User: The target is a bacterial DUF4440 domain-containing protein, and the binder is an antibody Fv.
Target: MSILAKYNAAMEAKDEAAMNEILHDDYKFTMHASGNVLGKADVIKWAMSGDIKRDKIRVLFENDEIGVEHAFVTFNDGNTEAVMAVFKYQDGKMISLETGATKIPK
Starting antibody: VH: EVQLVQSGAEVKKPGESLKISCKGSGYTFTKYVIGWVRQMPGKGLEWMGDINTDDSLTNYSEKFKVQVTISADKSISTAYLQWSSLKASDTAMYYCARSGAVSSWYYDYWGQGTLVTVSS VL: DIVMTQTPLSLSVTPGQPASISCRSSQSLRRGYGKTFLHWYLQKPGQSPQLLIYEVSKRFEGVPDRFSGSGSGTDFTLKISRVEAEDVGVYYCMQNYQLPHTFGQGTKVEIK

This is the structural model for those sequences.
Amino acid sequence: MSILAKYNAAMEAKDEAAMNEILHDDYKFTMHASGNVLGKADVIKWAMSGDIKRDKIRVLFENDEIGVEHAFVTFNDGNTEAVMAVFKYQDGKMISLETGATKIPK
Amino acid sequence: EVQLVQSGAEVKKPGESLKISCKGSGYTFTKYVIGWVRQMPGKGLEWMGDINTDDSLTNYSEKFKVQVTISADKSISTAYLQWSSLKASDTAMYYCARSGAVSSWYYDYWGQGTLVTVSS
Amino acid sequence: DIVMTQTPLSLSVTPGQPASISCRSSQSLRRGYGKTFLHWYLQKPGQSPQLLIYEVSKRFEGVPDRFSGSGSGTDFTLKISRVEAEDVGVYYCMQNYQLPHTFGQGTKVEIK
Repeated sequence: MSILAKYNAAMEAKDEAAMNEILHDDYKFTMHASGNVLGKADVIKWAMSGDIKRDKIRVLFENDEIGVEHAFVTFNDGNTEAVMAVFKYQDGKMISLETGATKIPK
Repeated sequence: EVQLVQSGAEVKKPGESLKISCKGSGYTFTKYVIGWVRQMPGKGLEWMGDINTDDSLTNYSEKFKVQVTISADKSISTAYLQWSSLKASDTAMYYCARSGAVSSWYYDYWGQGTLVTVSS
Repeated sequence: DIVMTQTPLSLSVTPGQPASISCRSSQSLRRGYGKTFLHWYLQKPGQSPQLLIYEVSKRFEGVPDRFSGSGSGTDFTLKISRVEAEDVGVYYCMQNYQLPHTFGQGTKVEIK
């Protein structure tokens, strides 16, 4: 199972233990809206919160260094974004995520 | 001891260029974002922008985006704020401050400030 | 832009008396993962700003326990239980919930 496939399954199942194994301890998620970078603990807390609902997931590219996917993400406030996600890998784990997002009008 | 030391006060004329600096010490520079804050005489604090010192990604307040350039040289633990052409309205105190890049997202330590005076 | 509104803009306090400063944001500063992106700074006369309180209620290292913060989503308060002479200056709330980051107008605290 690829790293992205494991990640997508863990996110869907809200599987905290799987997320801890998939994410590198130095994991960084760049949040462009705030300029903040979330670490592993904050990302797992958010993933477990139920705030994030992903749909129409398409894996666009993956090798041993990088994974790219597109999804529609709906948040609890009802906003939806079309999200292009780039994951980088290190030591067989996800070490970073950066996204580009397009707001989908309600 | 964490310190941010800024370059000294500047007296300039309109149209001149200027680059002021903020040197970090006592911590791992690349684990922190450096933000720049303006305070006009007798006024409050305005966030101008910041730079992630590890990858040089910058964010700007729209008000300042075309007015200044924020940069960093991580080899000497220094961030910069730069004008290509100063205006009299740029007369202000300029502070740098650090914020954690991955956690601790708040300006915990500040530079002493650089007073920039722009007059004919 | 998120507008941060402080009240009062000026406060004159007898030494040893309490002080309270309000900050209201134009939208919630709380993220779904439980953090609230509201911080308090003090700028003493002639000095750089210094961090007092981060994430609503957490005191920064070295800040006396007479300073406390509270609040929720959009409505926040900084309290000084007994104002001392060294507490004189301008107090700012600040949000980094979204870009651009913004400060309140400041509240000047003086001793009368």
Where do they meet?

Advisor: The modelled site spans target K28, the strands and loops from M31 to G39, and a helical patch around D42, K45 and W46. Every structure and binding outcome here comes from computation rather than experiment. HC and LC mark the antibody's heavy and light chains, each numbered sequentially.

User: True or false: LC G32->I would cost some binding.

Advisor: False; predicted binding is retained. In CDR-L1, glycine grazes target W46, S49 and D51, while isoleucine only brushes M31. LC R30 gains salt bridges to target D77 and E81 without evident benefit, so the parent sequence stays.

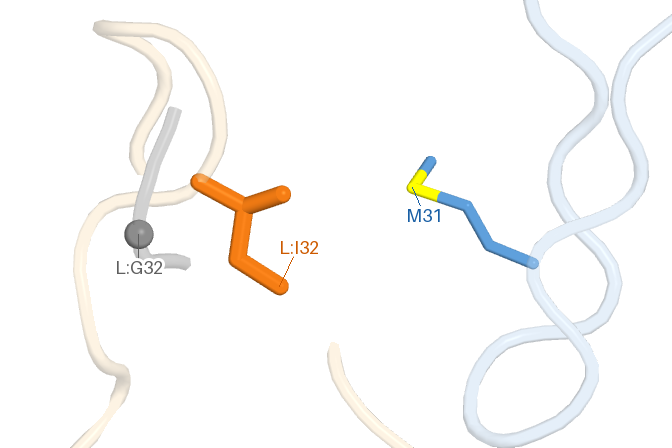
LC G32->I near target M31, with the old binder overlaid on the new pose, the old residue gray, the new orange and the target blue. These views use one predicted model apiece and draw its polar contacts as dashes; the description keeps to bonds found in a majority of the models.

User: Give me a call on LC Y33->N: keep, cut, or indifferent?

Advisor: Cut; predicted binding worsens. This CDR-L1 tyrosine rests against target L38 and W46, a hydrophobic surface that small, polar asparagine probably covers poorly. The variant cannot be placed reliably, so its contacts are unknown.

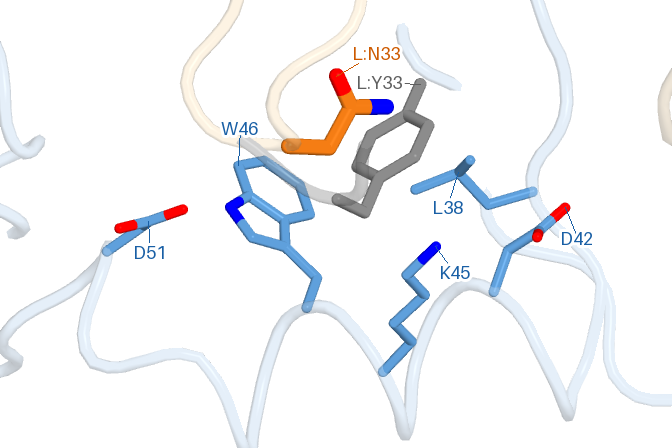
LC Y33->N with target L38, D42, K45 and W46.

User: Say whether LC F37->W hurts or helps.

Advisor: It is predicted to help, and joins the parent sequence. Phenylalanine in CDR-L1 skims target N36, and tryptophan holds no consistent contact, suggesting an indirect effect. HC S103 gains a hydrogen bond to the target G39 backbone and HC W105 reaches target M31, although HC D54 loses its salt bridge to target K28.

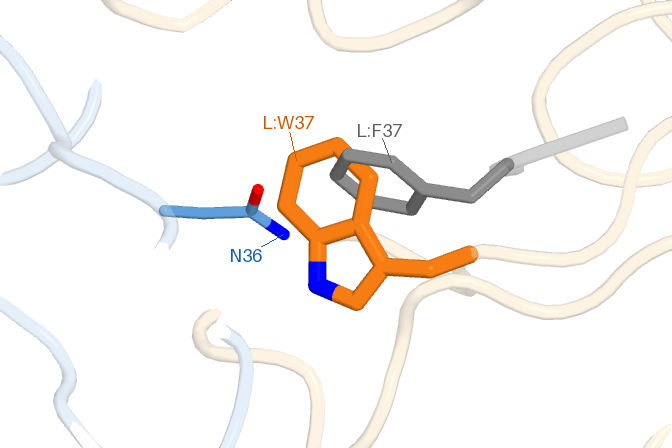
LC F37->W beside target N36.

User: Does binding survive LC G34->E intact?

Advisor: Yes, it is expected to stay about level. Glycine in CDR-L1 lightly touches target W46 and D51; glutamate lies against K45 and forms a salt bridge with it. The cost of desolvating those charges may cancel the gain. The parent sequence is unchanged.

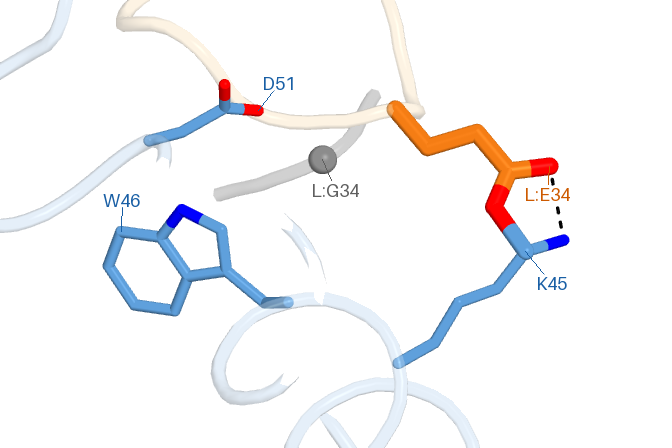
LC G34->E with target K45, W46 and D51.

User: True or false: LC Y33->L would give up some binding.

Advisor: True, modelled binding drops. In the current parent sequence, tyrosine contacts target F29, M31 and W46. Leucine meets M31, L38 and W46, while HC W105 loses target M31. Hydrophobicity alone seems insufficient to replace the broad ring and its hydroxyl.

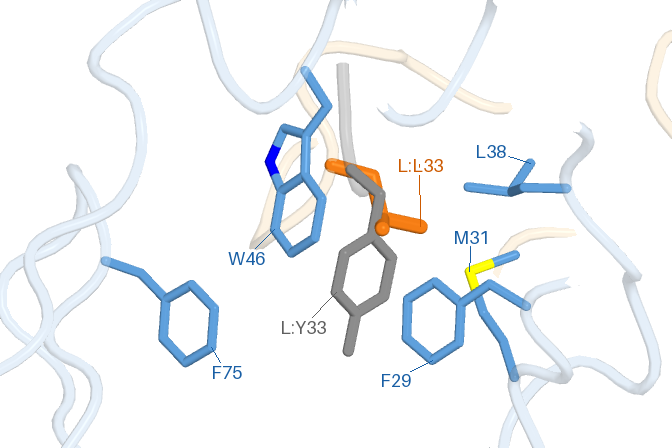
LC Y33->L among target F29, M31, L38 and W46.

User: Keep, cut, or indifferent on HC W105->M?

Advisor: Cut; computed binding worsens. This CDR-H3 tryptophan covers target M31, N36, V37 and L38 and hydrogen-bonds to the V37 backbone. Methionine finds no lasting contact, the antibody shifts, and HC S103 loses its hydrogen bonds to target V37, G39 and D42. Gains elsewhere, including the restored HC D54 salt bridge, apparently cannot compensate.

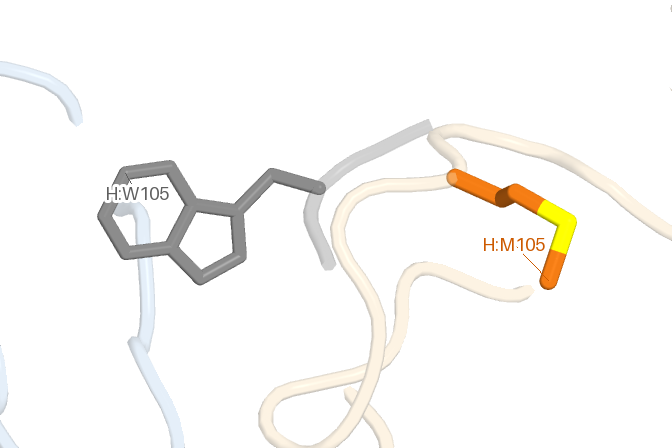
HC W105->M, with the old binder overlaid on the new pose.

User: Does LC H101->N hurt or help?

Advisor: It hurts predicted binding. Histidine in CDR-L3 hydrogen-bonds to the target S34 backbone; asparagine, perhaps too short, makes no stable contact. HC W105 also loses its bond to target V37, though HC V102 picks up target L38.

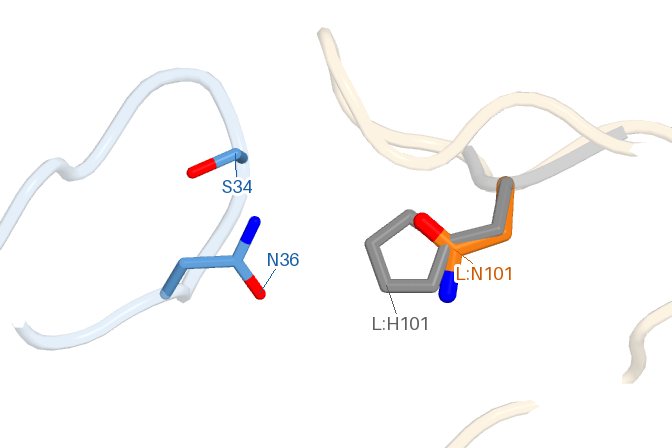
LC H101->N near target S34 and N36.

User: Does binding come through HC S103->W intact?

Advisor: No, it is predicted to weaken greatly. This CDR-H3 serine pairs backbone to backbone with target V37 and hydrogen-bonds to D42 and the G39 backbone. The variant has no trustworthy placement, but tryptophan is plausibly too bulky for that close polar network.

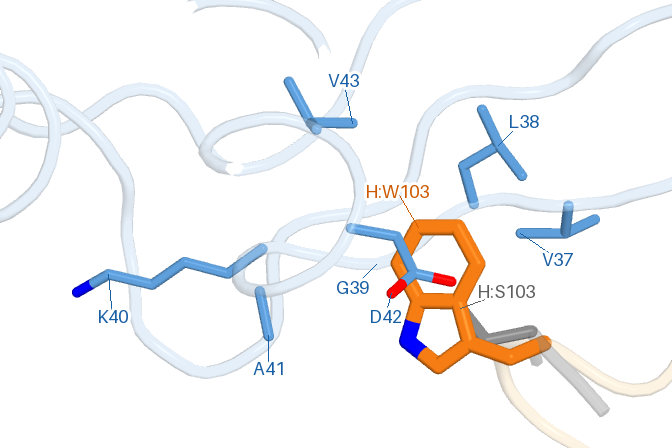
HC S103->W with target V37, G39 and D42.

User: True or false: LC L99->V would cost binding.

Advisor: True, some predicted binding is lost. Leucine in CDR-L3 lies across target A33, S34 and G35. Valine preserves the backbone hydrogen bond to A33 but nestles only against S34. Its shorter reach probably matters, even though LC W37 gains contact with target N36.

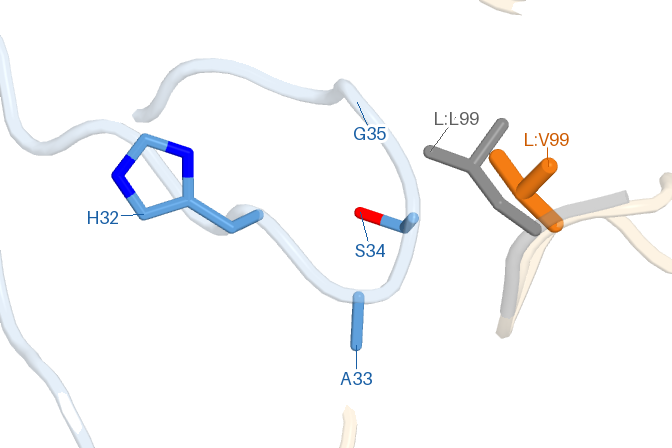
LC L99->V against target A33, S34 and G35.

User: What is your call on LC R31->N?

Advisor: Cut; modelled binding is far worse. Arginine in CDR-L1 leans on target F75 and forms a salt bridge with E81. Asparagine lacks both the charge and the long nonpolar stem, a possible explanation, though the variant's position on the target is unresolved.

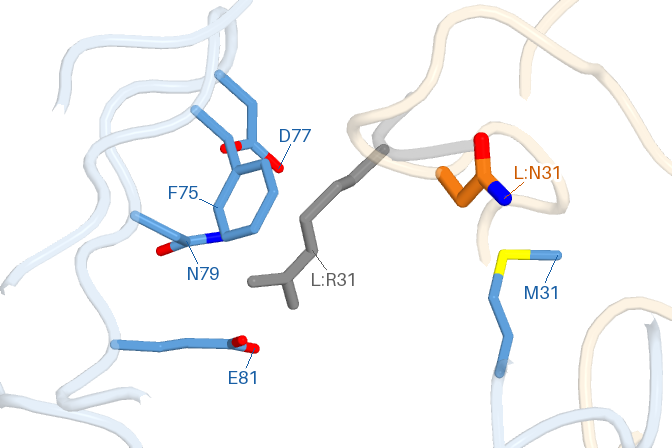
LC R31->N with target M31, F75 and E81.

User: Say whether LC R31->L hurts or helps.

Advisor: It helps in the prediction and enters the parent sequence. Leucine trades arginine's contacts with target F75 and E81 for M31 and W46, nonpolar partners that likely suit it. LC Y33 adds target D42 and K45, and LC K35 adds target L38. Meanwhile, HC W105 lets go of target M31 and V37, including the hydrogen bond.

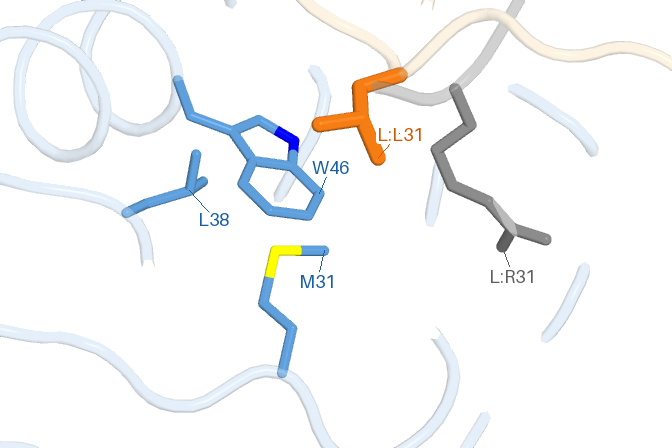
LC R31->L near target M31, L38 and W46, with the old binder overlaid on the new pose.

User: Does binding survive LC G32->L intact?

Advisor: No, predicted binding falls sharply. Glycine just brushes target W46 and D51. Leucine gains no firm partner, LC L31 loses target M31 and W46, and HC S103 loses its bond to target G39, although HC W105 recovers target V37. Isoleucine is tolerated in the starting sequence, so bulk here may become costly when the loop must seat LC L31.

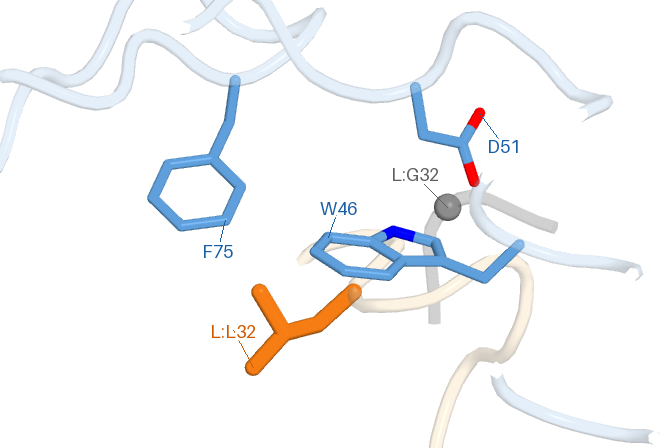
LC G32->L with target W46, D51 and F75.

User: True or false: LC L99->W would sacrifice some binding.

Advisor: True, computed binding declines. Both residues touch target S34 and G35 and bond to the A33 backbone, and tryptophan even adds a hydrogen bond to the S34 backbone. The contacts do not explain the loss.

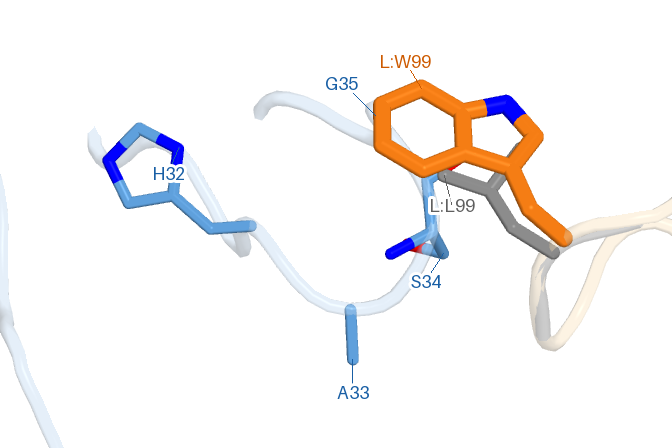
LC L99->W beside target A33, S34 and G35.

User: Keep, cut, or indifferent on LC G34->L?

Advisor: Cut; binding is expected to worsen. Where glycine has no persistent contact, leucine meets target L38, D42, K45 and W46. However, LC Y33 moves from target D42, K45 and W46 to S49, G50 and D51. Leucine seems to displace a neighbour better suited to that surface.

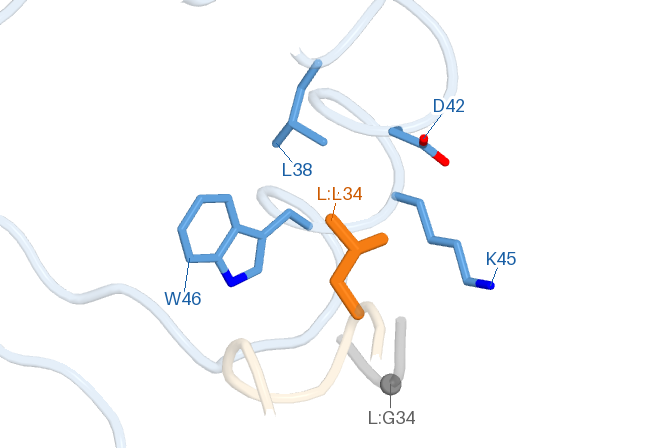
LC G34->L with target L38, D42, K45 and W46.

User: Does LC L31->F hurt or help?

Advisor: It hurts modelled binding. Phenylalanine keeps leucine's contacts with target M31 and W46 and adds L38, which LC K35 loses. HC W105 regains target V37. The ring may crowd its own loop, but the contacts give no clear cause.

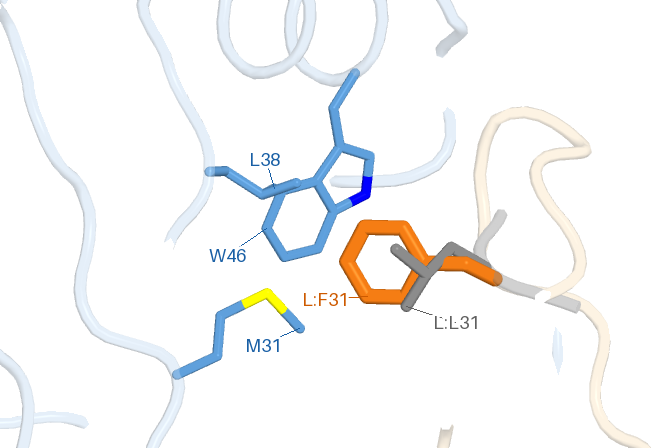
LC L31->F among target M31, L38 and W46.

User: Does binding survive HC W105->N intact?

Advisor: Yes, and it is predicted to improve, so the mutation is carried forward. In this parent sequence, tryptophan rests only on target N36. Asparagine preserves that contact, and LC Y33 gains target L38. The large ring may now be dispensable, whereas the methionine variant removes it while it is still broadly engaged.

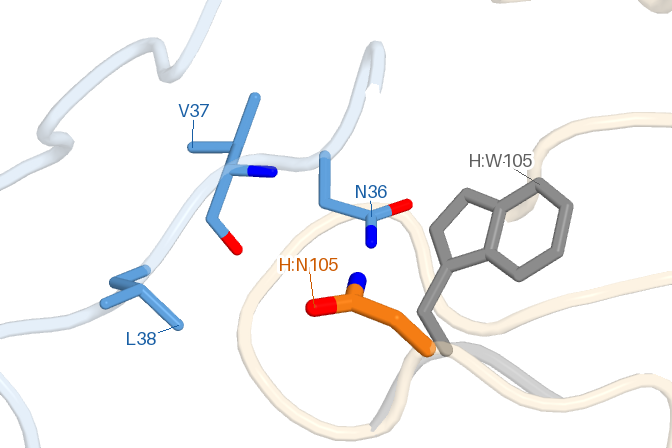
HC W105->N near target N36, V37 and L38.

User: Which variant ranks best overall?

Advisor: The one combining LC F37->W/LC R31->L/HC W105->N, predicted to bind far better than the start, with a confidently modelled interface.
Its sequence: VH: EVQLVQSGAEVKKPGESLKISCKGSGYTFTKYVIGWVRQMPGKGLEWMGDINTDDSLTNYSEKFKVQVTISADKSISTAYLQWSSLKASDTAMYYCARSGAVSSNYYDYWGQGTLVTVSS VL: DIVMTQTPLSLSVTPGQPASISCRSSQSLRLGYGKTWLHWYLQKPGQSPQLLIYEVSKRFEGVPDRFSGSGSGTDFTLKISRVEAEDVGVYYCMQNYQLPHTFGQGTKVEIK

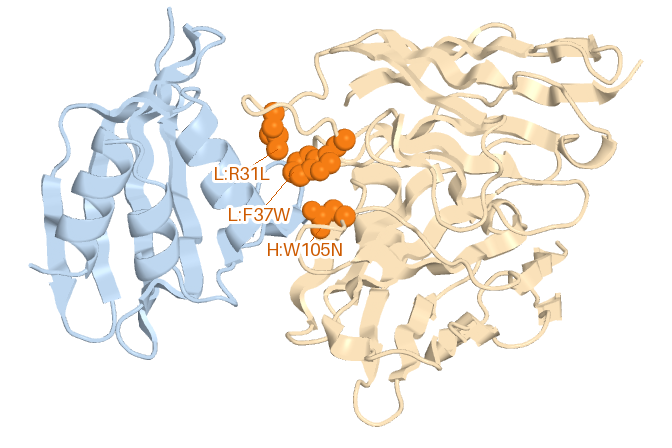
The whole final complex, with the target pale blue, the binder pale orange and side chains that differ from the start as orange spheres.

User: What does this target want from a binder?

Advisor: The predictions favor nonpolar and aromatic CDR-L1 side chains over target M31, L38 and W46: LC L31, LC Y33 and LC W37, which in the final model contacts target M31, S34, N36 and L38. Beside that patch, target D42 takes a salt bridge from LC K35 and hydrogen bonds from LC Y33 and HC S103.

Along the target backbone from A33 to G39, they favor hydrogen bonds from small, polar HC S103, from LC H101 and from the main chain of LC L99, where leucine outranks both valine and tryptophan. Target N36 meets the LC N96 backbone and compact HC N105, while HC V102 covers target K28 and V37.

They disfavor asparagine at LC 31, 33 and 101, phenylalanine in place of LC L31, leucine at LC 32, 33 and 34, and tryptophan at HC 103. Extra contacts at one position can come at a neighbour's expense, so each side chain needs judging within its own parent sequence.